Target, a DUF3006 domain-containing protein from Halobacteria: MAADGTFTGVVDRFEADRAVVLLEADGETIDEIVLDKDRLPEDGRHVDAVLTIELEDGGIQEIAYEADETESRSERAQRRFDSLSQRPPTSEDDSGST

Starting binder: SVLPEDEVKIMENLLERMFEGYIKAYPNNKEKAIELLEELKDEIIDAIAELFRSKVSYRELEKIKEILLKVADELLEKYKN

Modelled complex:
């Protein structure tokens, strides 16, 4: 039984010569796949790399590294942390208008 | 298998420093700071965990988040006394 489609994946970890990739839908992990790490594009052969994965006939047809999205997610995480760290919420700041 | 002790320590220190920042932001109303931290602790923990996604696997981060929540609750209890 084949599940066809295009999925976003994130490299979670490496176990010996295998890569564990988490598949996402709507920003949530929905599945986990394991593949030889040599099947990953060289630029995406690292933890937290964002991938586009095409599945056809129950197999991986294509894997593309999403360099811009990988960097964007990292930058967003940093900004989120900085926002929480720099400005502890106060009632006046959050409830005020200009 | 084994949690990365160095990363856990760094994340615990970040959590503690973040919590201290909230306490210091309300020098005359510590109870308000505690109330906000109770509301925000999960979001703060998630933000810290996201910073370490490139260094720590998802499974390890889920375990570390449990540790951070325990530390957060201990800090909040300590502030209440």
């Amino acid at each position: 039984m084949a599940a066809d489609g295009t999925f976003t994946g994130v490299v979670d970890r490496f176990e010996a010569d295998r890569a564990v990739v988490l598949l996402e839908a709507d920003g949530e992990t929905i599945d986990e796949i394991v593949l030889d790490k040599d099947r990953l594009p060289e630029d995406g052969r690292h933890v937290d790399a964002v991938l586009t994965i095409e599945l056809e006939d129950g197999g991986i047809q294509e894997i593309a590294y999403e360099a811009d999205e990988t960097e964007s997610r990292s930058e967003r995480a940093q900004r989120r942390f900085d926002s929480l760290s720099q400005r502890p919420p106060t009632s006046e700041d959050d409830s005020g208008s200009t | 298998s084994v949690l990365p002790e160095d990363e856990v320590k760094i994340m615990e220190n970040l959590l503690e420093r973040m919590f201290e920042g909230y306490i210091k932001a309300y020098p005359n109303n510590k109870e308000k700071a505690i109330e906000l931290l109770e509301e925000l602790k999960d979001e703060i923990i998630d933000a810290i965990a996201e910073l370490f996604r490139s260094k720590v696997s998802y499974r390890e981060l889920e375990k570390i988040k449990e540790i951070l929540l325990k530390v957060a609750d201990e800090l909040l209890e300590k502030y209440k006394n």

All structures and binding effects described here are computed, and none has been measured.

## Variant 1

In the binder's second helix, E43 and I44 rest against target L84, while R53 grazes target V10, E24, V47 and D48. Is there reason to worry that E43->Q/I44->L/R53->I might wreck binding?

Prediction: Yes, binding is expected to be far worse than for the parent, the best design so far. The variant cannot be placed reliably on the target. Removing a positive charge near acidic residues may hurt, but no single change can be blamed.

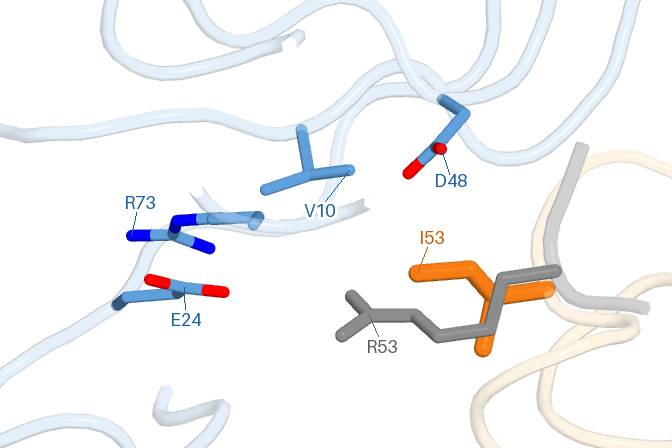
R53->I near target V10, E24, D48 and R73, with the old side chain gray, the new one orange and target residues blue. Throughout, dashed lines are the polar contacts of just the one model drawn; the text counts only contacts that most of the models share.

## Variant 2

Binder L51, in the second helix, lies against A77, Q78 and F81 on a target helix. Does L51->M retain, exceed or fall short of the parent's binding?

Prediction: It falls short. Methionine keeps Q78 and F81 but loses A77. Both side chains are nonpolar, so the patch probably prefers leucine's branched shape.

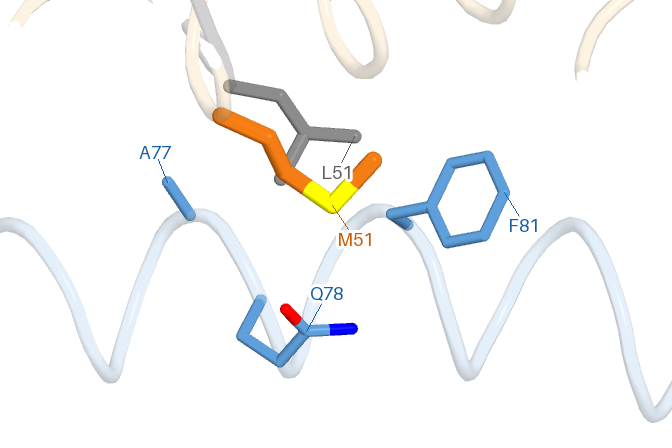
L51->M beside target A77, Q78 and F81.

## Variant 3

On the binder's second helix, L36 has no lasting target contact, E50 forms a salt bridge with target R80, and R53 skims the area around target D48. How does L36->N/E50->W/R53->H change affinity?

Prediction: It probably lowers it greatly, and no dependable bound arrangement emerges. Tryptophan cannot replace the charge pairing with R80, though either accompanying change could also be responsible.

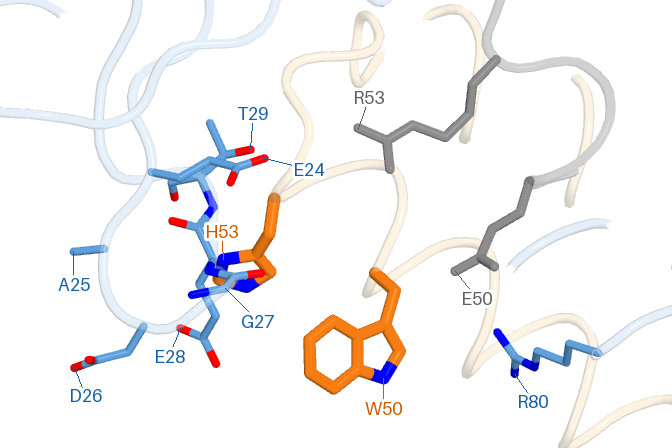
R53->H and E50->W, laid onto the parent's pose, with target E24 through T29 and R80.

## Variant 4

Y22, in the binder's first helix, hydrogen-bonds to the backbone of target L84 and leans on target P88. Does Y22->I undermine what the parent does well?

Prediction: Yes, modelled binding weakens. Isoleucine only brushes L84. It has neither a hydroxyl for the hydrogen bond nor a ring to lay against proline, which likely explains the loss.

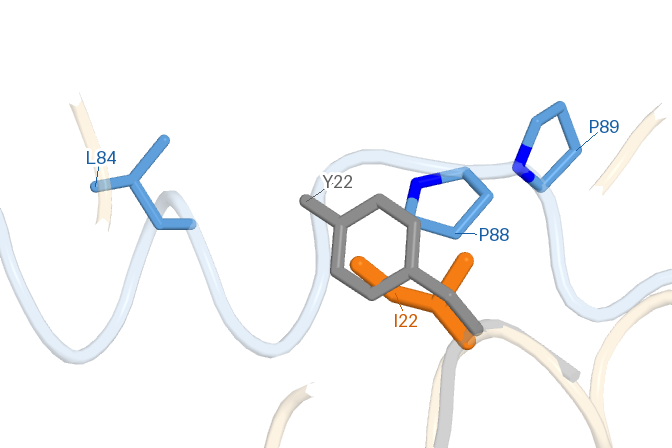
Y22->I with target L84, P88 and P89.

## Variant 5

Binder A47 sits against target R80 and F81. In the binder's third helix, Y58 touches target L22 and hydrogen-bonds through its backbone to target D12, while R59 lies near the like-charged target R13. Could A47->G/Y58->F/R59->E spoil binding?

Prediction: Yes, binding is predicted to be much worse, with no trustworthy placement. Glycine may loosen the helix and remove a useful methyl group, outweighing any benefit from reversing the charge near R13, but these effects cannot be separated.

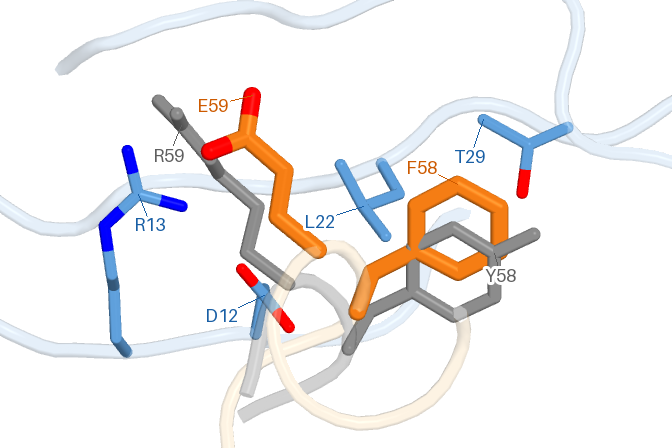
Y58->F and R59->E with target D12, R13, L22 and T29.

## Variant 6

Binder Y22 engages target L84 and P88, Y26 in the following loop grazes target P89, and I48 in the second helix contacts target F81. Does Y22->E/Y26->L/I48->V match, beat or trail the parent?

Prediction: It trails far behind, and its position on the target is uncertain. Losing Y22 is a plausible cause, as in variant 4, although the other changes may add to the damage.

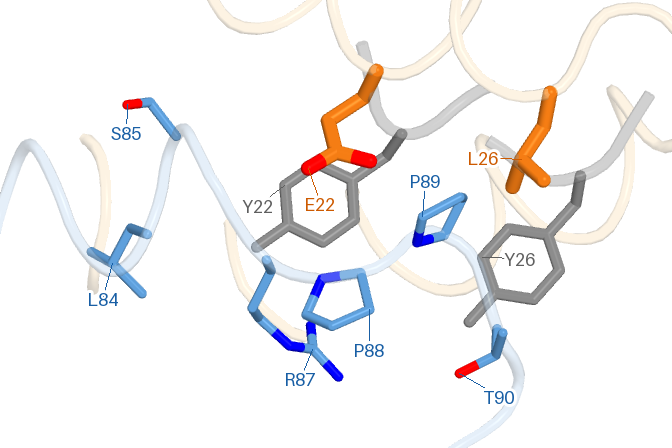
Y22->E and Y26->L with target L84, S85 and R87 through T90.

## Variant 7

Binder L14, in the first helix, lightly touches target F81. Binder I44 meets target L84, and L51 covers target A77, Q78 and F81. What does L14->Q/I44->A/L51->F do to affinity?

Prediction: It probably lowers it. Q14 settles against F81, but A44 hardly reaches L84 and F51 loses A77. Although binder A47 gains L84, binder M18 loses F81 and S85, and Y22 loses its hydrogen bond. Together, the altered side-chain sizes seem to disturb the fit along the target helix.

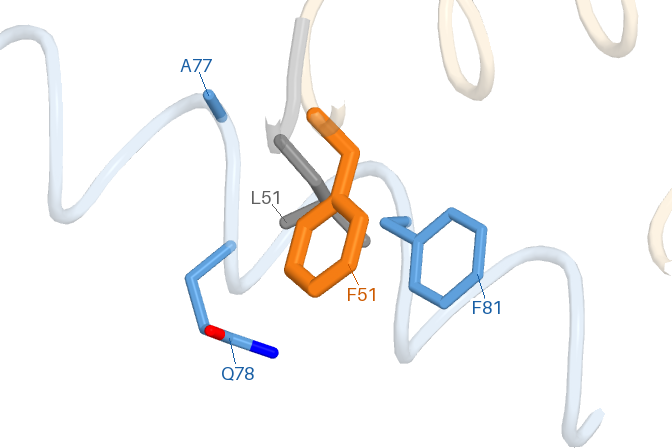
L51->F beside target A77, Q78 and F81.

## Variant 8

V56, in the loop between the binder's second and third helices, makes no consistent target contact. Does V56->F undercut the parent's binding?

Prediction: No, it builds on it, and this variant becomes the parent. F56 only grazes target D12 and V47, and binder Y58 loses target L22, so direct contacts do not explain the computed gain well. The larger ring may help position the loop.

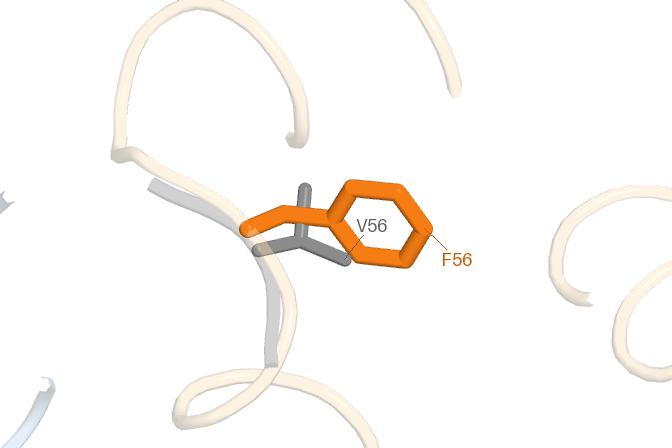
V56->F, with no target residue close enough to be drawn.

## Variant 9

M18, in the binder's first helix, nestles against target F81, L84 and S85. Is M18->L a threat to binding?

Prediction: No, it seems to leave binding about the same, and the parent stays. Leucine keeps F81 and S85 but loses L84. Binder L36 gains target P88, while binder L40 leaves target R87. A nonpolar side chain of similar size appears sufficient here.

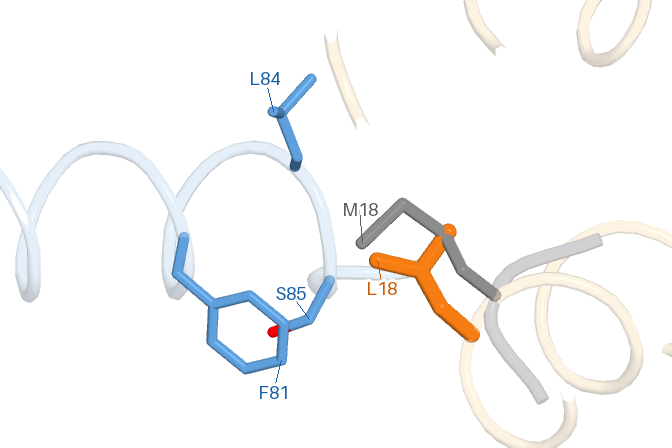
M18->L with target F81, L84 and S85.

## Variant 10

Binder L51 supplies a nonpolar surface to target A77, Q78 and F81. Does L51->E keep, surpass or fall below the parent's binding?

Prediction: It falls far below. Glutamate keeps only F81. Nearby, binder E43 shifts from target L84 to R80, binder A47 loses R80, and binder E50 comes close to the like-charged target D48. Burying a charge against this largely nonpolar patch is probably costly.

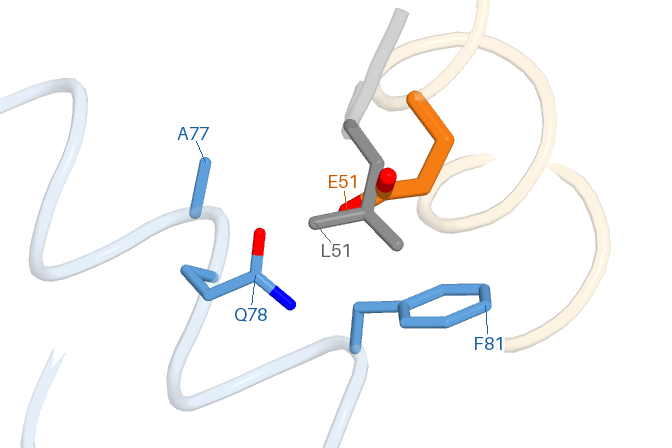
L51->E beside target A77, Q78 and F81.

## Variant 11

Binder G21, in the first helix, skims target P88. In the second helix, E43 rests on target L84 and S54 grazes target V47 and D48. How does G21->S/E43->P/S54->T affect affinity?

Prediction: It probably reduces it. S21 still skims P88 and T54 sits more firmly against D48, but P43 makes only glancing contact with R80 and L84. Proline disrupts helical hydrogen bonding, making it the likeliest cause, though it is not tested alone.

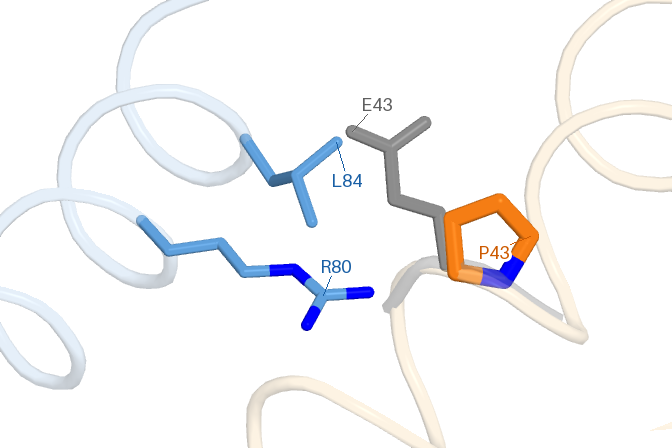
E43->P with target R80 and L84.

## Variant 12

Binder S57, in the loop before the third helix, lies against R13 on a target strand. Does S57->G erode what the parent achieves?

Prediction: Yes, binding is expected to weaken. Glycine loses R13 and only brushes target D12. The missing side chain and a more flexible loop may both contribute.

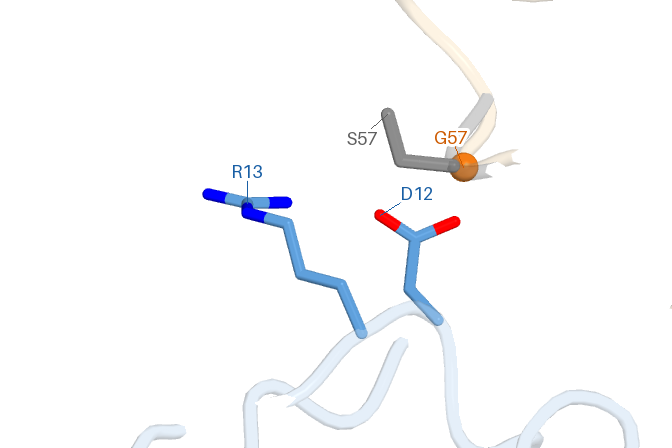
S57->G with target D12 and R13.

## Variant 13

A25, at the end of the binder's first helix, touches target P88. Should A25->G raise concern about binding?

Prediction: No, modelled binding is essentially unchanged, and the parent is kept. Glycine retains faint contact with target P88 and P89, while binder L40 loses target R87. The alanine methyl group apparently adds little at this edge.

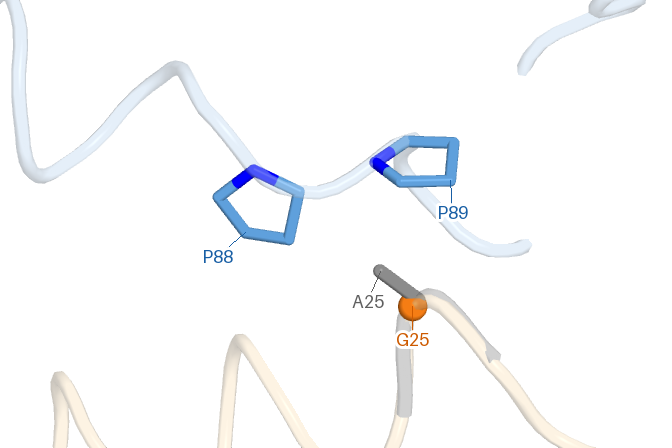
A25->G with target P88 and P89.

## Variant 14

Binder M18 fits against target F81, L84 and S85, a helical turn from binder Y22. Does M18->Y equal, exceed or fall short of the parent's binding?

Prediction: It falls far short. Tyrosine keeps those contacts and hydrogen-bonds to the L84 backbone, and binder Y26 bonds to the backbone of target P89. However, Y22 loses its own bond to L84, binder I44 loses L84, and L40 loses R87. Since leucine is tolerated here, the bulkier ring probably crowds its neighbours out of place.

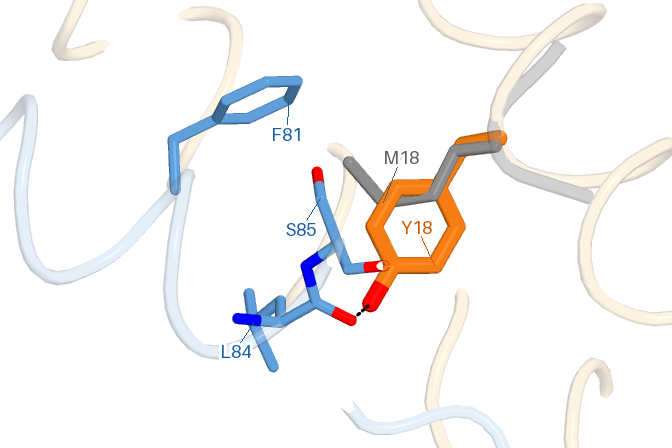
M18->Y with target F81, L84 and S85.

## Variant 15

Along the binder's second helix, E43 contacts target L84, D46 grazes target R80, and L51 covers target A77, Q78 and F81. Which way does E43->V/D46->Q/L51->Q move affinity?

Prediction: Probably sharply down. V43 keeps L84, Q46 has no lasting contact, and Q51 keeps only F81. Binder I48 loses F81 and A25 loses P88, although L14 gains F81 and Y22 and Y26 engage target P89. The resemblance to variant 10 suggests that polarity at position 51 hurts even without charge, but the other changes may contribute.

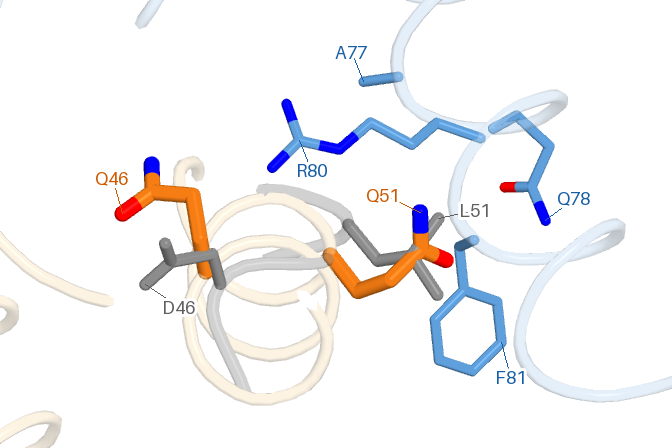
L51->Q and D46->Q with target A77, Q78, R80 and F81.

## Variant 16

Binder L40 touches target R87, and L51 meets target A77, Q78 and F81. In the current parent, binder R53 forms salt bridges with target D12 and D48. Does L40->K/L51->F/R53->Q compromise the parent's binding?

Prediction: Yes, severely, and no reliable complex is modelled. Glutamine cannot form those salt bridges, lysine could repel R87, and phenylalanine may fit poorly at position 51. Their separate shares are unknown.

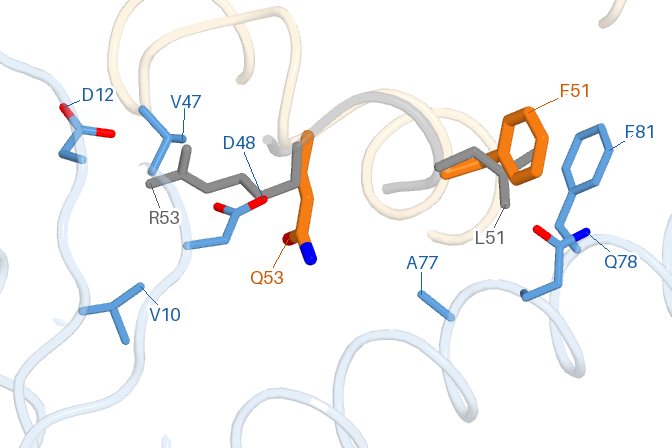
R53->Q and L51->F with target V10, D12, V47, D48, A77, Q78 and F81.

## Variant 17

E7, in the binder's first helix, has no stable target contact. Binder I44 lies against target L84, and the backbone of binder Y58 hydrogen-bonds to target D12. Might E7->L/I44->M/Y58->L damage binding?

Prediction: No, it should enhance it, and these changes are kept. L7 stays clear of the target and M44 only brushes L84. L58 preserves the backbone bond and restores contact with target L22, while binder L14 gains F81 and L40 loses R87. A better fit at L22 and F81 could explain the gain, but no single change can be credited.

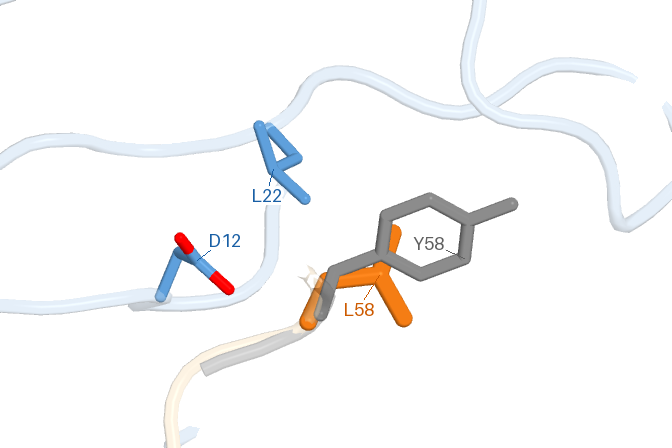
Y58->L with target D12 and L22.

## What the target wants

The best design is variant 17, which carries E7->L/I44->M/V56->F/Y58->L and is predicted to bind far better than the starting binder.

Final binder: SVLPEDLVKIMENLLERMFEGYIKAYPNNKEKAIELLEELKDEMIDAIAELFRSKFSLRELEKIKEILLKVADELLEKYKN

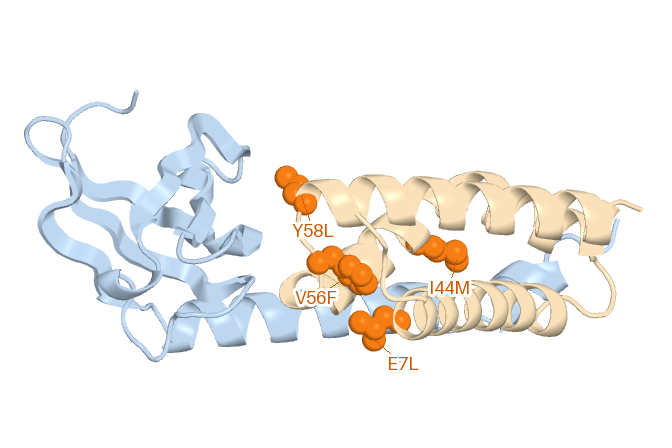
The whole final complex, with the target pale blue, the binder pale orange and side chains that differ from the start as orange spheres.

The predictions favor a close nonpolar fit around target F81 and L84, supplied mainly by binder L14, M18, I48 and L51. Position 51 does best with leucine, while position 18 accepts methionine or leucine. Binder Y22 is favored for its hydrogen bond to the L84 backbone and its ring against P88. The methyl group of A25 and the contact between L40 and target R87 appear dispensable.

At the target's strands, the predictions favor serine over glycine at binder position 57, against R13, and phenylalanine over valine beside it at 56. The best design also uses L58 to bond through its backbone to D12 and to touch L22. It pairs binder R53 with target D12 and binder E50 with target R80. Keeping both charges looks prudent, though they are only ever replaced alongside other changes.

The predictions argue against charge or polarity at position 51, a bulky tyrosine at 18, removal of the tyrosine at 22 and, less certainly, proline or glycine within the second helix.